# Fitting an antibody to a CheW-like domain

An arginine on one of the target's strands stands out at this site, flanked by acidic side chains from the starting antibody. The target is a CheW-like domain-containing protein from Pseudomonadota, and the binder is an antibody Fv. All structures and binding effects here are computed, not measured.

Target sequence: MIRLVLLKVDGQTYALHLEAVDRILRMVEVTPLPGAPDVVEGVVNIQGEVVPVVSIRRRLGLTHRAVGVSDSLVVARARTRRLAIIAESVLGVVERPADAVVSTSDIARGIQHIEGVLKTSDGLVLIHDLDRFFSPEEEQSLDLALERG

Starting design: VH: EVQLQESGPSLVKPSQTLSLTCSVTGDSITNDYWSWIRKFPGNKLEYMGYIFGSDMPIYHPSLKSRISITRDTSKNQYYLQLNSVTTEDTATYYCARGASEYWGQGTSVTVSS VL: DIVLTQSPATLSVTPGDSVSLSCRASQSIDGDLHWYQQKSHESPRLLIKYASTLESGIPSRFSGSGSGTDFTLSINSVETEDFGMYFCQQIDDVLTTFGGGTKLEIK

Backbone model:
């Protein structure tokens, strides 16, 4: 059984594993981070920790959208760092058997950060693998930008 | 093994706030989502809402104006507050992990003047 | 809201009978349905997950079937310990709902 947090971004529903989600906060002002990868909107301070703010829209090559005051920040853990993901809304949690997930081996040409797809009555839900959210080059650029900022 | 135990008053007066505590052992409440469910005298079950993460509970729309679900991770407890209760809120209240995989024993609450 | 309609409301049987309990959803929920048993003064007990998967420790006389909108819980050769309330629950939506229940009682 898997537990997924459903997020709304650009009218579409995406998912993260619940176990990766640390906190859900209201949107706050994002500080620009010069030199960061394009998918990084900037940084926020969360209880004294500097956390990169990332965009699923930018990762997927969708049009840029200004961050709204009613948006949510989903603070989640990837491999060695926390990320804050911008969502228009957080819908809630669903439980599914693991075999309900369709592997990305048949779908994910060039989409390294998508773990799989959940078929629902309302359409397909892309499950994001935050451990693969950044390319190795993007990880290096982000590390350098955080050290210099 | 996950265990949940409800605690709180068995009698609440109309217009007051019902406050209940769920004490969890056998797992950290930071690792999953945690819900409140109630059973009315006619054997009707209502899923009231749940909490995951720190500050974003999900509530049944009919209760959204008067329900609050919060948690205290240091005590491994989560809480229900239901404001402005009426006799229609008389029920057995359960805490549960997830959709309803693990249930507490339930606590009977009567709303009466 | 996804409405679950259980029928019949009450089912009177003799131990040894085989029975079927119905749960109908107001819209397709694929296989995202759980079945529970609740005896007097006890918490609900999960019987069947995802329409047809028997929960560990539940007797094999219980089985579930269905997909989409129509679901059935079957009990082959009812035992005296099986009398009580039975509820279905949809877990398709982020806000789950329960059916109204079926009371299984001794004839």
């Amino acid at each position: 059984m898997i537990r997924l947090v459903l997020l709304k971004v650009d009218g579409q529903t995406y998912a993260l594993h619940l176990e990766a989600v640390d906190r859900i906060l209201r949107m706050v002002e994002v500080t620009p981070l010069p030199g960061a990868p394009d998918v990084v909107e900037g940084v926020v301070n969360i209880q004294g920790e500097v956390v990169p703010v990332v965009s699923i829209r930018r990762r997927l090559g969708l049009t840029h959208r200004a961050v709204g005051v009613s948006d949510s920040l989903v603070v989640a853990r990837a491999r060695t760092r926390r990320l804050a993901i911008i969502a228009e809304s957080v819908l809630g949690v669903v439980e599914r058997p693991a075999d309900a997930v369709v592997s990305t081996s048949d779908i994910a040409r060039g989409i390294q950060h998508i773990e799989g797809v959940l078929k629902t009555s309302d359409g397909l839900v892309l499950i994001h693998d935050l451990d693969r959210f950044f390319s190795p080059e993007e990880e290096q650029s982000l590390d350098l930008a955080l050290e210099r900022g | 093994e996950v265990q949940l135990q409800e605690s709180g008053p068995s009698l609440v007066k109309p217009s007051q706030t019902l406050s209940l505590t769920c004490s969890v052992t056998g797992d950290s409440i930071t690792n999953d989502y945690w819900s409140w469910i109630r059973k009315f005298p006619g054997n009707k079950l209502e899923y009231m809402g749940y909490i995951f993460g720190s500050d974003m509970p999900i509530y049944h729309p009919s209760l959204k104006s008067r329900i609050s679900i919060t948690r205290d991770t240091s005590k491994n407890q989560y809480y229900l507050q239901l404001n402005s209760v009426t006799t229609e809120d008389t029920a057995t209240y359960y805490c549960a992990r997830g959709a309803s995989e693990y249930w507490g024993q339930g606590t009977s609450v009567t709303v009466s003047s | 809201d996804i409405v679950l309609t259980q029928s019949p409301a009450t089912l009177s049987v003799t131990p040894g009978d085989s029975v079927s309990l119905s749960c109908r959803a107001s819209q397709s929920i694929d296989g995202d349905l759980h079945w529970y048993q609740q005896k007097s003064h006890e918490s609900p007990r999960l019987l069947i997950k995802y329409a047809s998967t028997l929960e560990s420790g539940i007797p094999s006389r219980f089985s579930g079937s269905g997909s989409g909108t129509d679901f059935t819980l079957s009990i082959n050769s009812v035992e005296t310990e099986d009398f009580g309330m039975y509820f279905c629950q949809q877990i398709d939506d982020v806000l789950t709902t329960f059916g109204g229940g079926t009371k299984l009682e001794i004839k």

H: and L: mark the binder's heavy and light chains, each numbered sequentially; unprefixed residues belong to the target. That arginine is R3, and the site extends across strands that include D22 to I24 and V90 to R96. Each candidate is built on the running best and compared with it.

## H:D32Q + H:D55W

Problem: What follows from H:D32Q in CDR-H1 and H:D55W in CDR-H2?

Solution: The pair is predicted to be very harmful, with no reliable binding pose. H:D32 forms a salt bridge with R3 that neutral glutamine cannot keep, while H:D55 only grazes R23. Either the lost charge or the bulky tryptophan could be responsible.

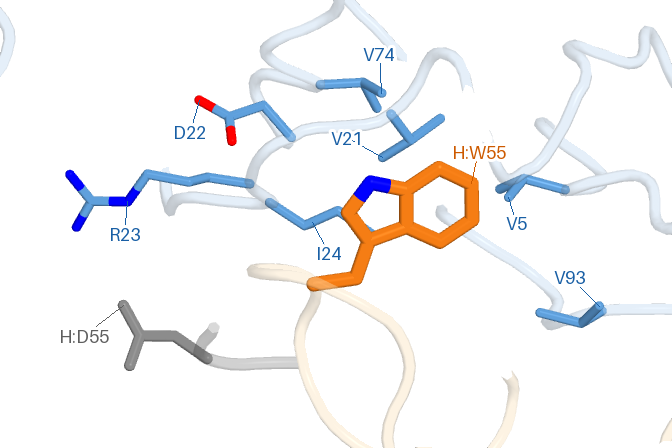
H:D55W laid onto the earlier pose near target D22, R23 and I24, with the old side chain gray, the new one orange and target residues blue. The close-ups each come from a single predicted structure, whose polar contacts are dashed; the text follows the consensus of the predictions, so the two can differ.

## H:Y50D + H:S54N

Problem: How does CDR-H2 fare with H:Y50D + H:S54N?

Solution: Computed binding goes down sharply, and the pose becomes uncertain. H:Y50 rests against V93 and hydrogen-bonds to its backbone, while H:S54 hydrogen-bonds to R23. Aspartate probably lacks tyrosine's reach and nonpolar surface, though the larger asparagine may also interfere.

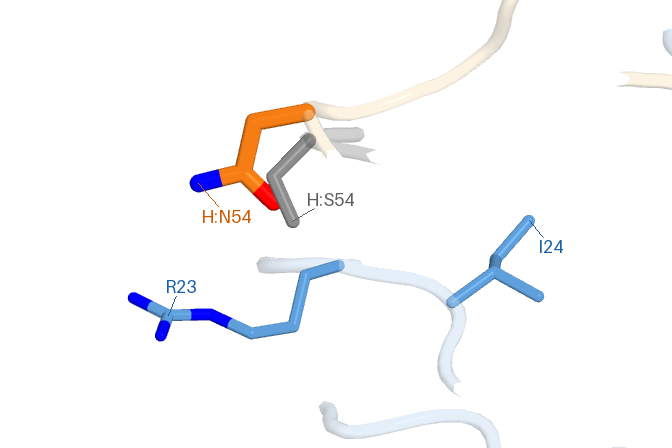
H:S54N with target R23 and I24.

## H:F52L + L:V94K

Problem: What do H:F52L in CDR-H2 and L:V94K in CDR-L3 do?

Solution: The modelled interface deteriorates badly. H:F52 nestles among V5, L18, I24, V90, G92 and V93, whereas leucine retains only V93. L:K94 keeps valine's contacts with L91 and G92, adding L6 and a salt bridge to D122. The vacated hydrophobic patch probably outweighs those gains.

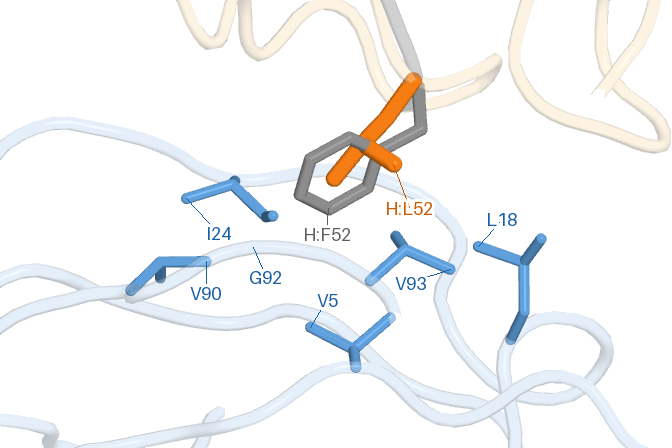
H:F52L among target V5, L18, I24, V90, G92 and V93.

## H:D55N + H:A99R

Problem: What comes of H:D55N in CDR-H2 with H:A99R in CDR-H3?

Solution: These replacements are predicted to be severely damaging, leaving no dependable pose. H:D55 sits at the margin by R23, while H:A99 hydrogen-bonds to E95 through its backbone. Arginine complements glutamate's charge but may be too long for this spot; removing the acid near R23 could also matter.

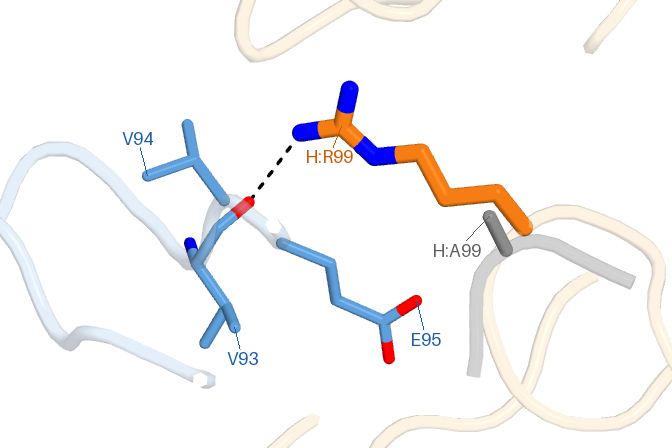
H:A99R with target V93, V94 and E95.

## H:F52Y + L:D30T

Problem: How does the binder respond to H:F52Y plus L:D30T in CDR-L1?

Solution: Computed binding falls steeply, and no convincing pose emerges. L:D30 only brushes T120 and S121, so suspicion falls on H:F52Y, which would push a hydroxyl into the nonpolar patch. Neither replacement is tested alone.

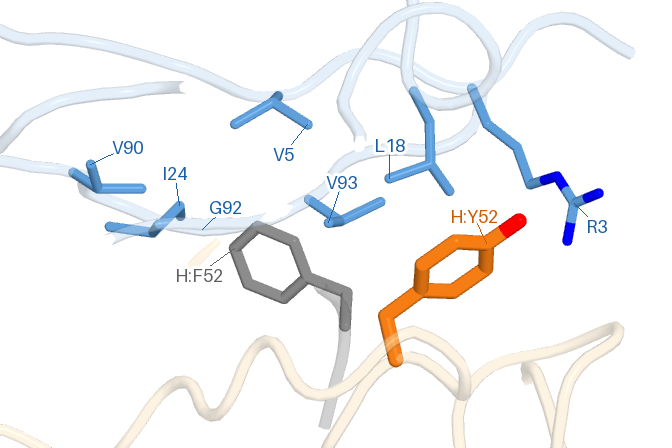
H:F52Y with target V5, L18, I24, V90 and V93.

## H:P57T + L:D32N

Problem: What is the effect of H:P57T in CDR-H2 and L:D32N in CDR-L1?

Solution: The modelled interface improves, and this candidate becomes the running best. Neither proline nor threonine at H:57 makes lasting target contact. L:N32 still lies against R96 but loses aspartate's salt bridge. The contacts do not explain the gain, though that bridge appears dispensable here.

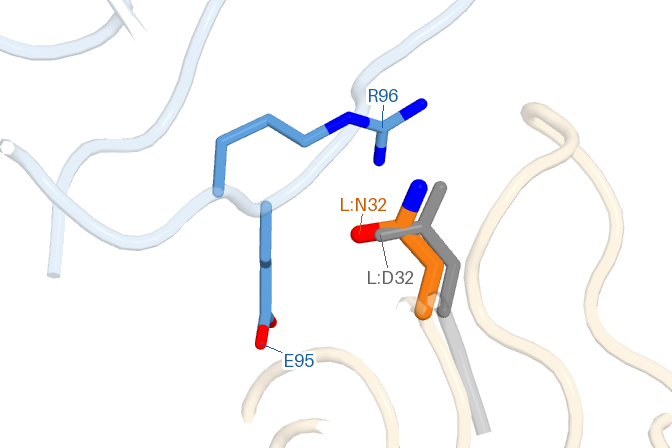
L:D32N with target E95 and R96.

## H:D32G + L:Y50R

Problem: What happens with H:D32G and, in CDR-L2, L:Y50R?

Solution: The combination is predicted to be harmful. Glycine gives up the R3 salt bridge and merely skims L18. L:R50 keeps tyrosine's contacts with M1 and P97 but loses R96, whose positive charge may repel it. Both arginines of the site thus lose a partner.

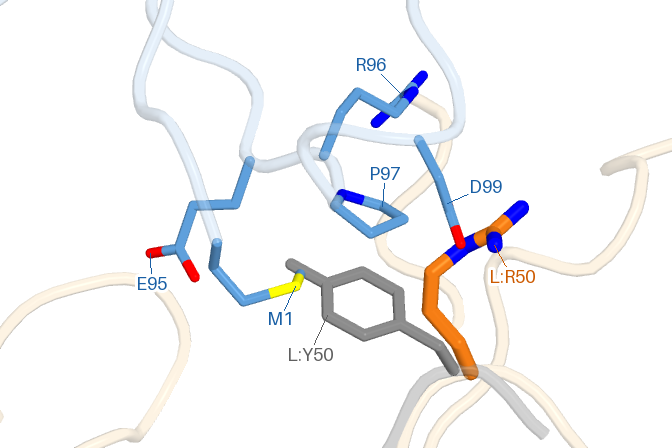
L:Y50R with target M1, R96 and P97.

## H:F52T + L:D92V

Problem: Where does H:F52T lead alongside L:D92V in CDR-L3?

Solution: Computed binding goes down heavily, with no trustworthy pose. Threonine is probably too small and polar to stand in for the ring of H:F52. L:D92 holds R96 through a backbone hydrogen bond and a salt bridge, and valine cannot supply the latter.

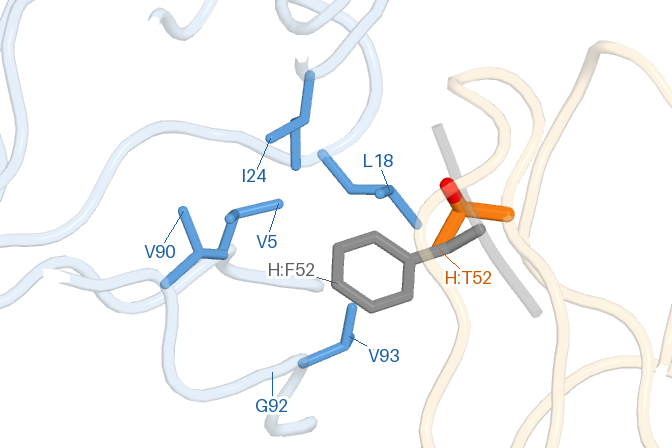
H:F52T among target V5, L18, I24, V90 and V93.

## H:Y33F + H:F52P

Problem: What results from H:Y33F in CDR-H1 together with H:F52P?

Solution: The pair is predicted to be highly damaging, and the binder finds no reliable placement. H:Y33 lies against R3, V93 and E95, hydrogen-bonding to E95, and phenylalanine lacks its hydroxyl. Proline removes the aromatic ring at H:52 and may also distort the backbone.

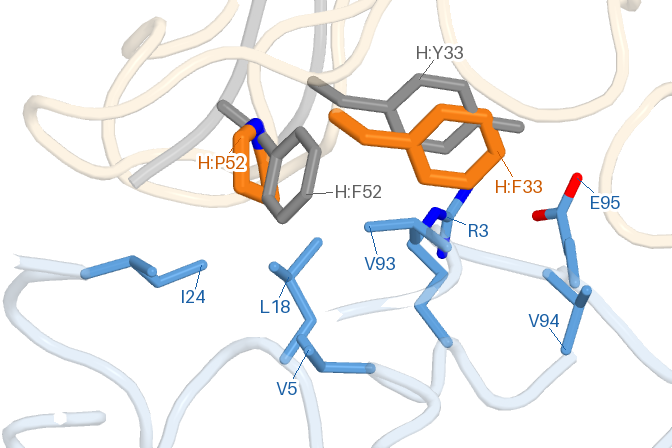
H:Y33F + H:F52P with target R3, L18, I24, V93 and E95.

## H:Y33V + H:Y50V

Problem: How do the heavy-chain replacements H:Y33V + H:Y50V turn out?

Solution: The modelled interface deteriorates drastically, leaving the pose unresolved. Both tyrosines touch V93, and they hydrogen-bond to E95 and the V93 backbone respectively. Valine is hydrophobic but short and has no hydroxyl, so it likely fills neither role.

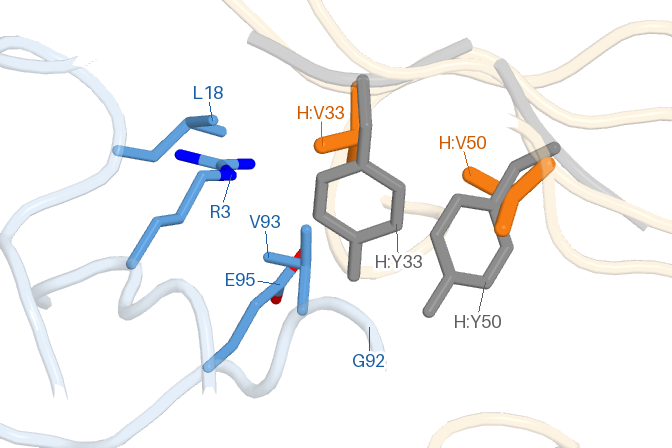
H:Y33V + H:Y50V laid onto the earlier pose near target R3, V93 and E95.

## H:A99S + L:D92E

Problem: What do H:A99S and L:D92E bring to the CDR3 loops?

Solution: Together they are predicted to be harmless but no real help, so neither is carried forward here. H:S99 keeps the backbone bond to E95 and adds a side-chain hydrogen bond. L:E92 preserves the R96 interactions and hydrogen-bonds to S121, while L:V94 picks up L6. Such polar gains may merely offset lost bonds to water.

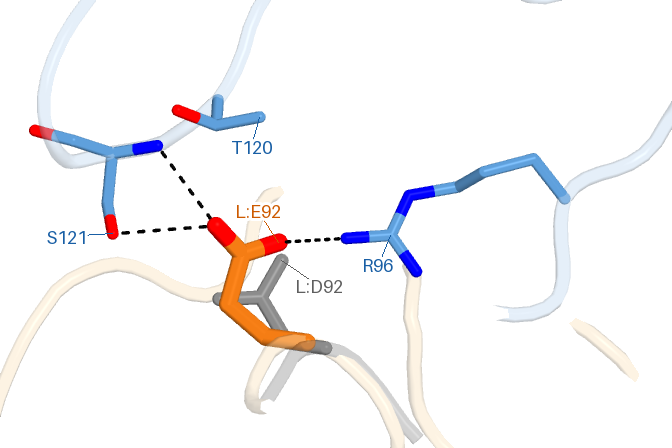
L:D92E with target R96, T120 and S121.

## H:M56F + H:A99S

Problem: What if H:A99S is paired with H:M56F in CDR-H2?

Solution: Computed binding goes up, making this the running best. H:S99 again adds its hydrogen bond to E95. H:F56 touches I24 and V90 as methionine does, but a broad, rigid ring may cover them better. Serine's earlier pairing hints that phenylalanine matters, without isolating it.

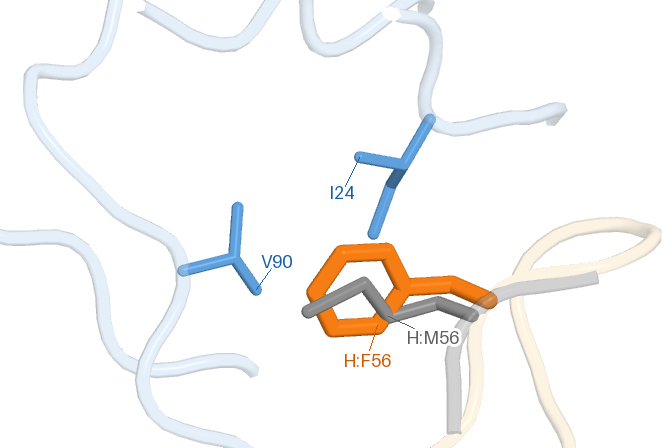
H:M56F with target I24 and V90.

## H:F56M + L:I91T

Problem: What follows from the reversal H:F56M plus L:I91T in CDR-L3?

Solution: This candidate is predicted to be damaging. Methionine still touches I24 and V90, and L:T91 keeps isoleucine's backbone hydrogen bond to R96. The unchanged contacts offer no explanation. A preference for phenylalanine at H:56 would fit, but threonine could share the blame.

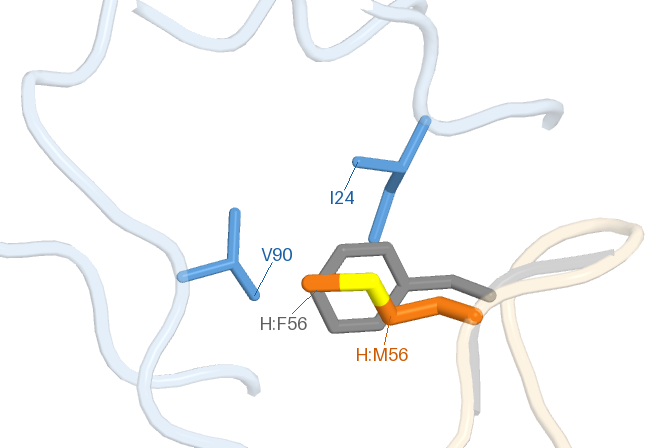
H:F56M with target I24 and V90.

## H:S100T + L:D92E

Problem: How does L:D92E fare beside H:S100T in CDR-H3?

Solution: The pair is predicted to be tolerated, with about the same result, and the running best stands. Neither residue at H:100 engages the target consistently. L:E92 again retains R96 and bonds to S121, suggesting that either acid suits this position.

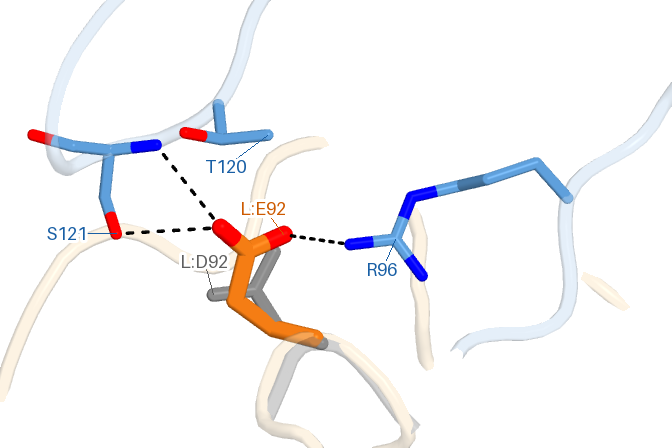
L:D92E beside target R96, T120 and S121.

## The resulting design

The best design overall carries H:M56F + H:P57T + H:A99S + L:D32N. It has a confidently modelled interface and is predicted to bind better than the start.

Final design: VH: EVQLQESGPSLVKPSQTLSLTCSVTGDSITNDYWSWIRKFPGNKLEYMGYIFGSDFTIYHPSLKSRISITRDTSKNQYYLQLNSVTTEDTATYYCARGSSEYWGQGTSVTVSS VL: DIVLTQSPATLSVTPGDSVSLSCRASQSIDGNLHWYQQKSHESPRLLIKYASTLESGIPSRFSGSGSGTDFTLSINSVETEDFGMYFCQQIDDVLTTFGGGTKLEIK

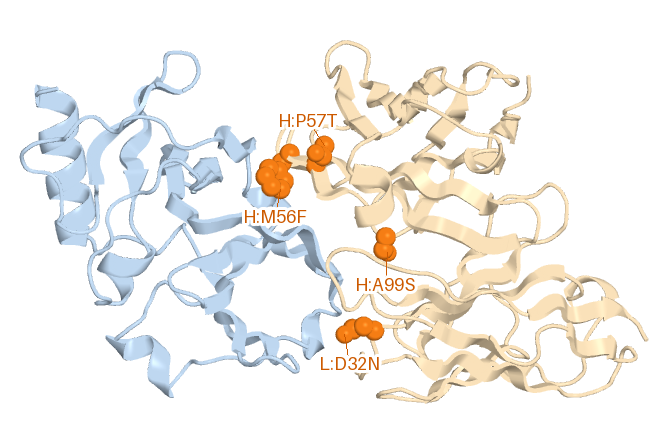
The final complex, with the target pale blue, the binder pale orange and side chains that differ from the start as orange spheres.

## What this target wants

Because replacements come in pairs, preferences at single positions are inferences. The predictions favor phenylalanine at H:52 against the hydrophobic patch around V5, L18, I24, V90 and V93; every candidate with leucine, tyrosine, threonine or proline there fares far worse. Another phenylalanine at H:56 appears to suit I24 and V90.

Around that patch, they favor tyrosines at H:33 and H:50, which combine packing with hydrogen bonds to E95 and the V93 backbone, and a small alanine or serine at H:99. R3 is best met by aspartate at H:32, with H:E101 providing another salt bridge. R96 suits an acid at L:92 and tyrosine at L:50, while L:32 can be neutral asparagine.

The predictions argue against shrinking the aromatic residues, placing arginine at H:99 or L:50, and trading hydrophobic packing for a new salt bridge.